Designing a minibinder for an AsnC-type helix-turn-helix protein

This site asks a binder to satisfy exposed strand backbone, cover nonpolar side chains and accommodate both acidic and basic groups on one surface. Each polar group that gives up water needs a suitable partner in return. The target is an HTH asnC-type domain-containing protein from Pseudomonadota, possibly just one domain of it. Every structure and binding outcome here comes from computation rather than experiment.

Target sequence: MAKPLDRLDRRLLRELQTDARLSLAELSRRVGLSSPALAERLRRLEERGVVLGYRTEIDSHAVGYPVTALIRLFVPAERYPRIEALLADLPEVREAFHVTGEAAFVLKVVAPSLAELERTLAVFDPYGRTETAVVLSTRLAPRPLPIEEAGG

Starting 91-residue binder: GRVTLAELDTLLEEAVSIILQDPSFRTIIFYLDGSLIERSLRVVERAIREKKVRDAHPDSRLDLVYRDASGEERVVRFRAADLLAQARRRQ

The two are predicted to dock like this:
Amino acid sequence: MAKPLDRLDRRLLRELQTDARLSLAELSRRVGLSSPALAERLRRLEERGVVLGYRTEIDSHAVGYPVTALIRLFVPAERYPRIEALLADLPEVREAFHVTGEAAFVLKVVAPSLAELERTLAVFDPYGRTETAVVLSTRLAPRPLPIEEAGG
Amino acid sequence: GRVTLAELDTLLEEAVSIILQDPSFRTIIFYLDGSLIERSLRVVERAIREKKVRDAHPDSRLDLVYRDASGEERVVRFRAADLLAQARRRQ
């Protein structure tokens, strides 16, 4: 049974989204808690799965993956477990979503070239077909969620 | 991340190669700014003339999707079957 987030939880989450590399001391000052109290509260948020983790955002183009594509994968439902197993072994697939509609999955995939992208997608050929939408620009990168302090 | 014009040209050329040369069923879609459609058509049409034809899947296609001056969505579709027939008639 998950307890609601309180005002200090919400403030902590907002400060953390601003800069996840803030020191515990700086976070404590901004939230208005002692360092031990803040550390314990943050641990609980992590254990509850409210804070899912910390990741460095890297420009895939800069590290040898200049191609990004969004893939619609059309497979019959009986093949979903096999698709999920294949996805687990394809690190080039950055995100995968099981969605409503005719496509079973929408994937975000990176690659060194379009030819390499299609080679990665070929593992799905025995199970279904794909439609590849090549990303020409990212118009909005991931950004902080709006989190209000007052529960309303 | 924005793909440059040179990078877009390369992606379009690669897409044509895949459509004409890969026997697997492939659908590749570019959603283009309307200002890029004329350039992109020239690149695709040149690539079609220059690329070697192989055992392409006849249903594979390359779609260029854009909004025209009136704001309507338009699709220019290059099906492998059609491109192969055109290439053979020009040979």
């Amino acid at each position: 049974m998950a307890k609601p987030l309180d005002r200090l939880d919400r403030r902590l989450l907002r400060e953390l989204q601003t800069d996840a590399r803030l020191s515990l001391a700086e976070l404590s000052r901004r939230v208005g808690l002692s360092s031990p109290a803040l550390a314990e509260r943050l641990r609980r948020l992590e254990e509850r799965g409210v804070v899912l983790g910390y990741r460095t955002e890297i420009d895939s183009h800069a590290v040898g993956y200049p191609v990004t594509a969004l893939i619609r994968l059309f497979v019959p439902a009986e093949r979903y477990p096999r698709i999920e197993a294949l996805l687990a072994d394809l690190p080039e697939v950055r995100e995968a979503f099981h969605v409503t509609g005719e496509a079973a999955f929408v994937l975000k995939v990176v690659a060194p070239s379009l030819a390499e992208l299609e080679r990665t997608l070929a593992v799905f050929d025995p199970y279904g077909r794909t439609e590849t939408a090549v990303v020409l620009s990212t118009r909005l990168a991931p950004r902080p969620l709006p989190i209000e302090e007052a529960g309303g | 991340g924005r793909v440059t014009l040179a990078e877009l040209d390369t992606l379009l050329e690669e897409a044509v190669s895949i459509i004409l040369q890969d026997p697997s069923f492939r659908t590749i879609i570019f959603y283009l700014d309307g200002s890029l459609i004329e350039r992109s058509l020239r690149v695709v049409e040149r690539a079609i003339r220059e690329k070697k034809v192989r055992d392409a899947h006849p249903d594979s296609r390359l779609d260029l999707v854009y909004r025209d001056a009136s704001g309507e969505e338009r699709v220019v579709r290059f099906r492998a079957a059609d491109l192969l027939a055109q290439a053979r008639r020009r040979q």

Swaps always refer to the binder. Each variant is built on and compared with the baseline, the best design so far.

Problem. Binder R26, on the first strand, forms salt bridges with target E118 and D125, while I28 grazes target L114 and V134. Is R26K+I28T a threat to predicted binding?

Solution. Yes, binding is predicted to worsen, and the baseline stays. K26 keeps the salt bridges and T28 the glancing contacts, while binder Y31 leaves target A133. The contacts do little to say which swap is responsible.

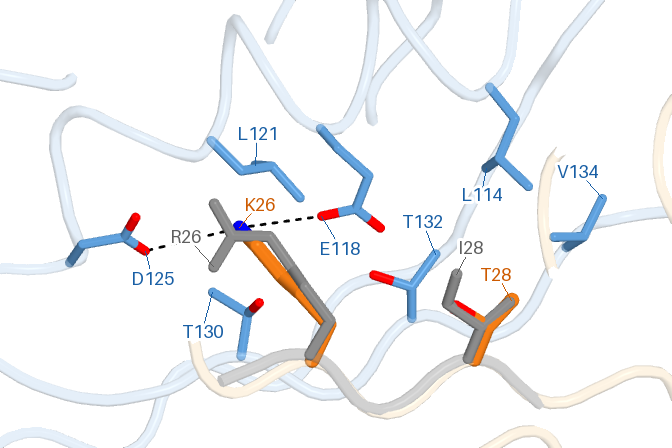
R26K+I28T near target L114, E118, D125 and V134, with old side chains gray, new ones orange and target residues blue. Here and below, any dashes link polar atoms that lie close in one sampled model; some don't hold up in repeat predictions, and the text doesn't count them.

Problem. Binder G1 makes a backbone hydrogen bond to target T138, strand residue T27 lies against target E131, and loop residue S35 has no lasting contact. How would G1H+T27I+S35D change modelled engagement?

Solution. Modelled engagement strengthens, and this becomes the baseline. H1 adds packing and a hydrogen bond with target H61, I27 keeps the old contacts, and D35 stays clear. Binder I29 and R61 lose touch with target E131. The histidine may help, but no swap is tested alone.

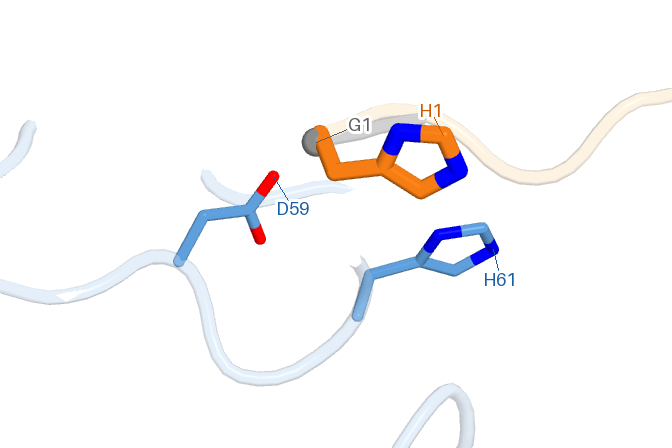
G1H beside target D59 and H61.

Problem. On the binder's first helix, E7 hydrogen-bonds to target H61 and E14 rests on target L114. Strand residue I29 pairs through its backbone with target T132 and V134. Would E7H+E14I+I29Y make the predicted complex more or less stable?

Solution. Far less stable, by prediction, so the baseline stays. The variant finds no reliable placement, leaving no contacts to interpret. Lost acids or a bulkier strand residue could each contribute.

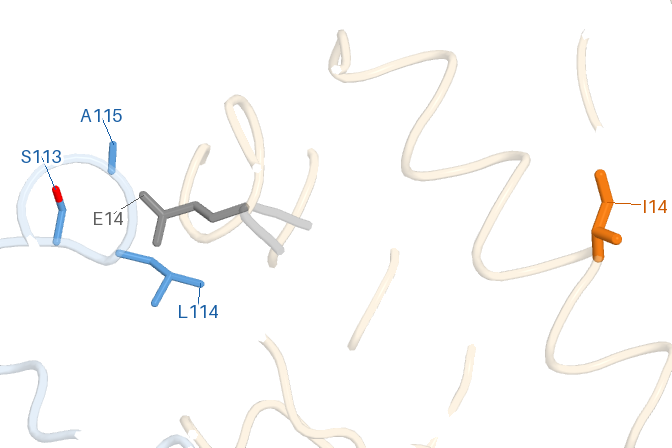
E14I, overlaid on the earlier design's pose, near target S113, L114 and A115.

Problem. Binder E7 bonds to target H61, and R26 bridges target E118 and D125. With E7K+R26L, is the binder expected to hold on any differently?

Solution. Yes, it is expected to lose much of its hold, and the baseline stays. Again the pose is uncertain. Reversing one charge and removing another plausibly spoils both polar pairings.

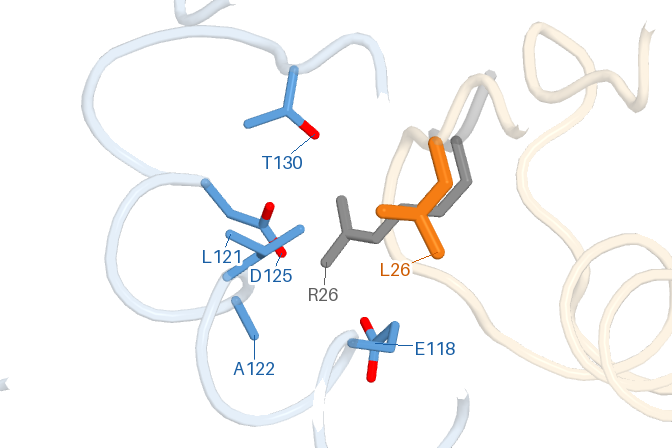
R26L among target E118, L121, A122 and D125.

Problem. Binder loop residue R2 touches target S137 and sits near the similarly charged target R139. I27 lies against target E131. Does R2E+I27T gain or lose predicted affinity?

Solution. Predicted affinity is about the same, so the baseline stays. E2 keeps the S137 contact without the repulsion, and T27 contacts what I27 did. Binder I28 now packs against target L114 and E118, binder R61 regains its bridge to target E131, and binder D22 no longer crowds target E118. These apparent gains bring no clear net benefit.

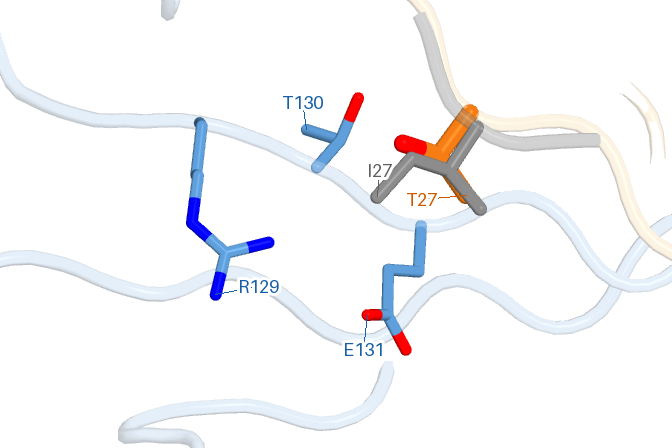
I27T beside target R129, T130 and E131.

Problem. Binder D22, in the loop before the first strand, puts a negative charge near target E118. What is the predicted effect of D22S?

Solution. Positive, and D22S joins the baseline. S22 hydrogen-bonds to target E118. This lone swap probably helps by replacing repulsion between acids with a small, neutral donor.

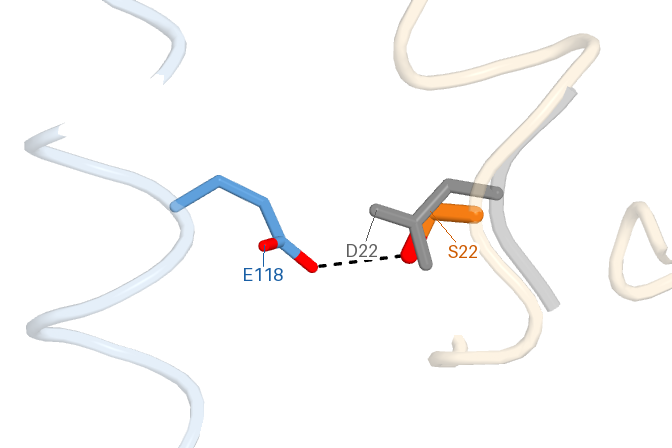
D22S beside target E118.

Problem. In the binder's loops, F25 leans on target R129 and D33 only just reaches target R139. Should we worry about predicted binding with F25P+D33E?

Solution. No, binding should improve, and both swaps carry forward. P25 has no persistent contact, E33 forms a salt bridge with target R139, and binder L11 now meets target V67. The longer acid may reach better, or proline may stiffen its loop, but their shares are unresolved.

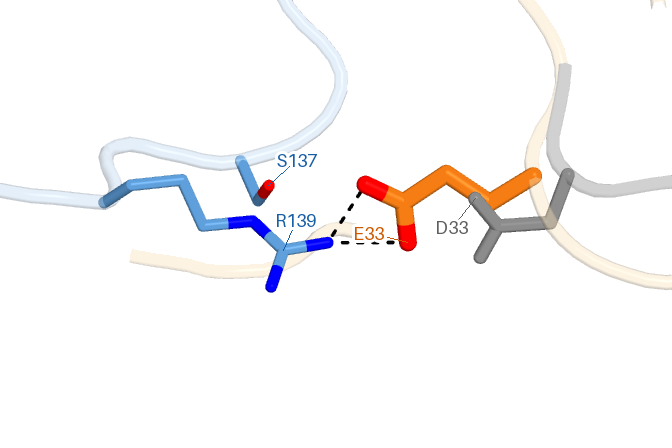
D33E near target S137 and R139.

Problem. Binder S24, in a loop, hydrogen-bonds to target D125. R26 bridges target E118 and D125 and now also lies against target L121. How would S24F+R26Y change modelled engagement?

Solution. Modelled engagement weakens, and the baseline stays. F24 only packs against D125. Y26 touches all three target residues and hydrogen-bonds to D125, but the salt bridges are gone. Aromatic bulk seems a poor trade for charge pairing here.

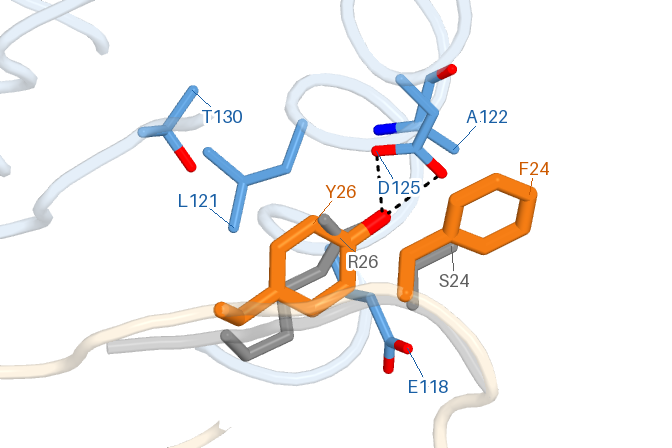
S24F+R26Y near target E118, L121, A122 and D125.

Problem. On the binder's first helix, L8 brushes target L136 and I18 sits against target L114 and E118. Would L8I+I18A make the predicted complex more or less stable?

Solution. Much less stable, by prediction, and the baseline stays. I8 still brushes L136, but A18 loses steady contact, although binder L11 gains target L114. Lost nonpolar cover at position 18 is the likelier cause, though a branched I8 could also strain the helix.

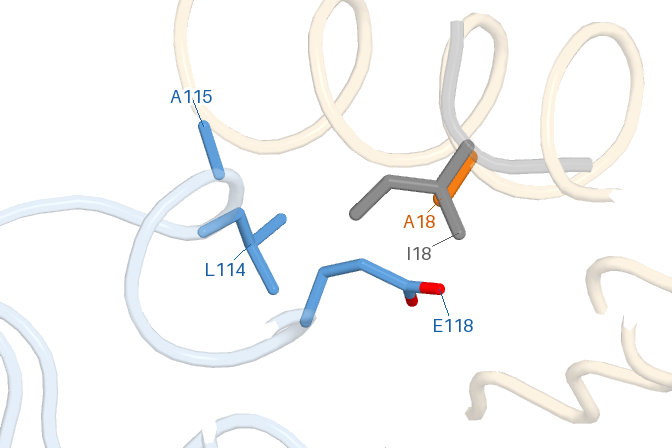
I18A near target L114, A115 and E118.

Problem. Binder A15, on the same helix, has slight contact with target L114. With A15L, is the binder expected to hold on any differently?

Solution. Yes, its expected hold is far weaker, and the baseline stays. Binder L15 and L11 both pack against L114, but binder H1, R2 and V3 lose their respective links to target T138, S137 and L136. The larger side chain probably acts as a wedge, displacing the binder's N-terminal segment.

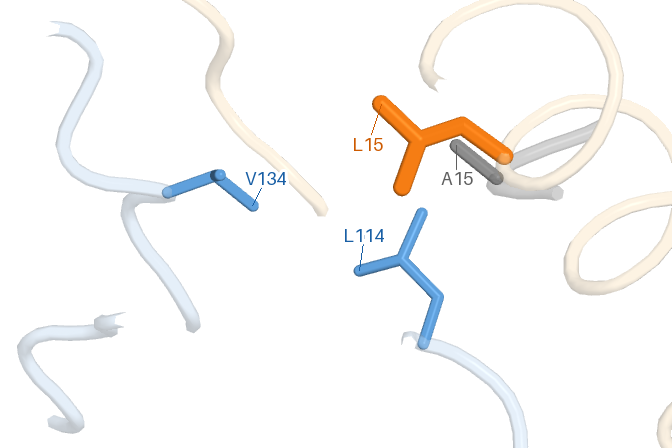
A15L near target L114 and V134.

Problem. Binder helix residue L11 packs against target V67 and V134. On the strand, R26 bridges target E118 and D125, and F30 covers target V134 and L136. Does L11M+R26L+F30Y gain or lose predicted affinity?

Solution. Predicted affinity drops sharply, and the baseline stays. M11 makes only glancing contacts, L26 retains just target L121, and Y30 packs as F30 did. Looser packing and missing salt bridges probably both matter.

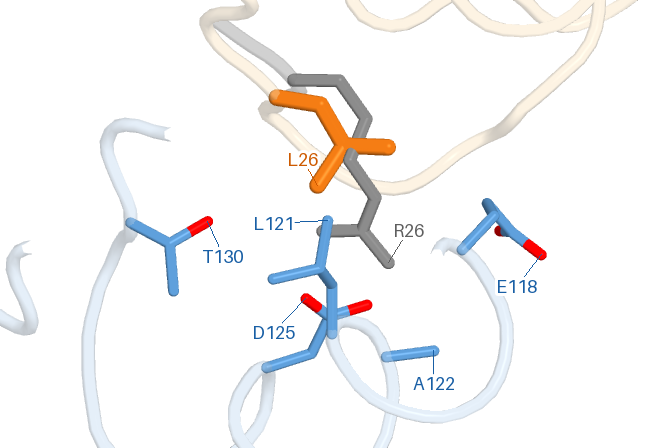
R26L near target E118, L121, A122 and D125.

Problem. Binder E7 hydrogen-bonds to target H61, and R26 pairs with target E118 and D125. What is the predicted effect of E7D+R26Y?

Solution. Negative, so the baseline stays. D7 loses steady contact, presumably because it is too short. Y26 hydrogen-bonds to target D125 and the backbone of target A122, but cannot form salt bridges. Either swap could account for the decline.

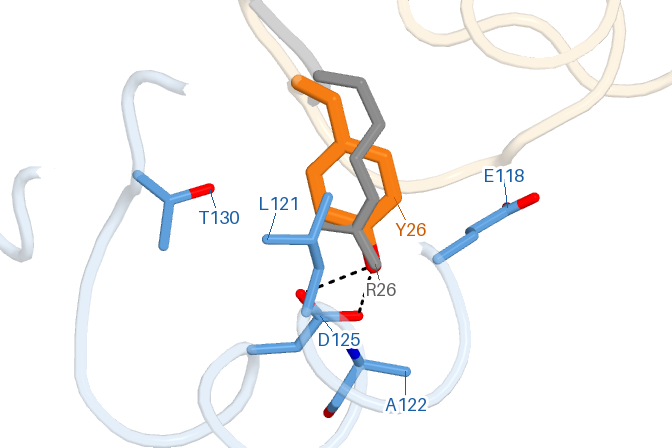
R26Y near target E118, L121, A122 and D125.

Problem. Binder E14 touches target L114 and hydrogen-bonds to its backbone, S22 bonds to target E118, and E33 bridges target R139. Is E14K+S22T+E33Y a threat to predicted binding?

Solution. Yes, binding is predicted to worsen, and the baseline stays. K14 keeps only the packing, T22 hardly reaches E118, and Y33 rests on target L136 instead. Binder L11 also leaves target V67 and V134. The lost polar links are plausible causes, but cannot be ranked.

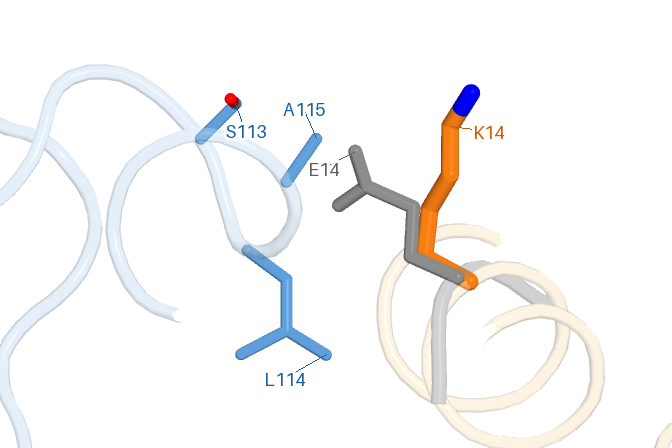
E14K near target S113, L114 and A115.

Problem. Binder R2 still touches target S137, close to the positive target R139. How would R2A change modelled engagement?

Solution. Modelled engagement is essentially unchanged, and the baseline stays. A2 keeps the S137 contact and removes the like charge. Together with the earlier glutamate, this suggests that charge matters little at this position.

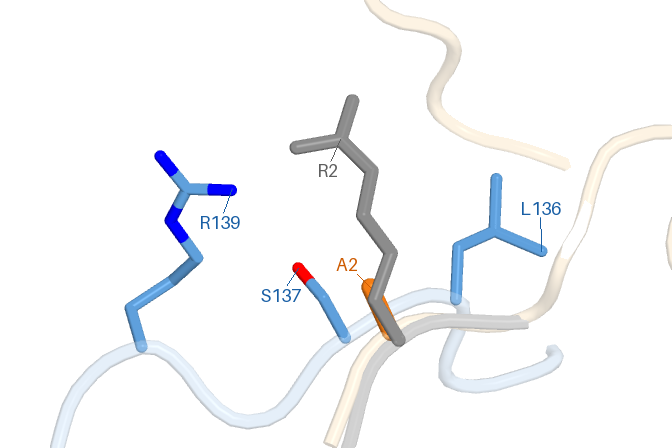
R2A near target L136, S137 and R139.

Problem. Binder loop residue E33 forms a salt bridge with target R139. Would E33D make the predicted complex more or less stable?

Solution. About equally stable, by prediction, so the baseline stays. D33 also bridges R139 in this setting. Extra length therefore seems an unlikely explanation for the F25P+D33E gain, which may owe more to the proline.

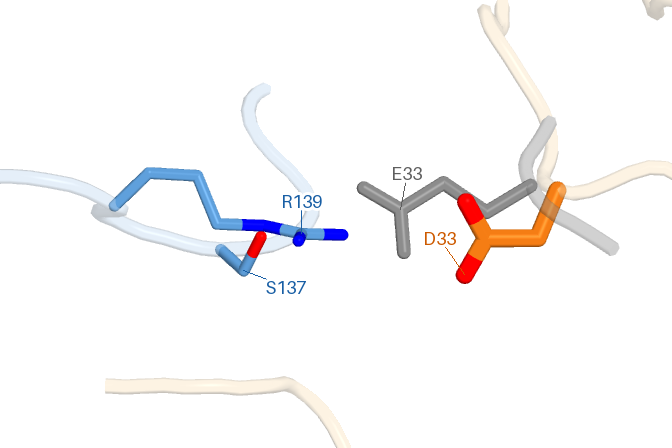
E33D near target S137 and R139.

The best design combines G1H+T27I+S35D, D22S and F25P+D33E. It is predicted to bind far better than the start, with a confidently modelled interface.

Final sequence: HRVTLAELDTLLEEAVSIILQSPSPRIIIFYLEGDLIERSLRVVERAIREKKVRDAHPDSRLDLVYRDASGEERVVRFRAADLLAQARRRQ

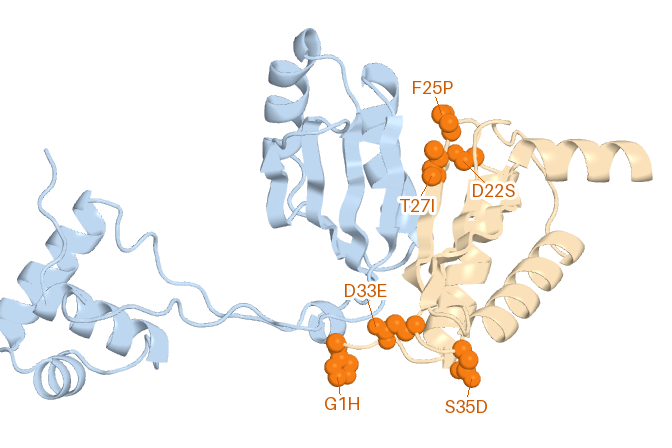
The final complex, with the target pale blue, the binder pale orange and side chains that differ from the start as orange spheres.

The predictions favor a binder whose backbone pairs with target T132 and V134 through positions 27 and 29, and with target L136 and T138 through positions 3 and 1. Around this pairing, the favored design places nonpolar L11, I18 and F30 over target V67, L114, V134 and L136. Binder position 15 is better kept small, since leucine there costs the N-terminal contacts.

For target E118 and D125, the predictions favor arginine at binder position 26, flanked by small hydroxyl donors at 22 and 24. Every variant replacing R26 fares worse, although each carries another swap. Glutamates at binder positions 7 and 14 suit target H61 and the L114 backbone, also on evidence from combined swaps. Either acid serves at binder position 33 opposite target R139, and position 2 appears tolerant. The changes to avoid are an acid at position 22, bulk at 15 and, less certainly, a trimmed side chain at 18 or uncharged bulk in place of the polar contacts.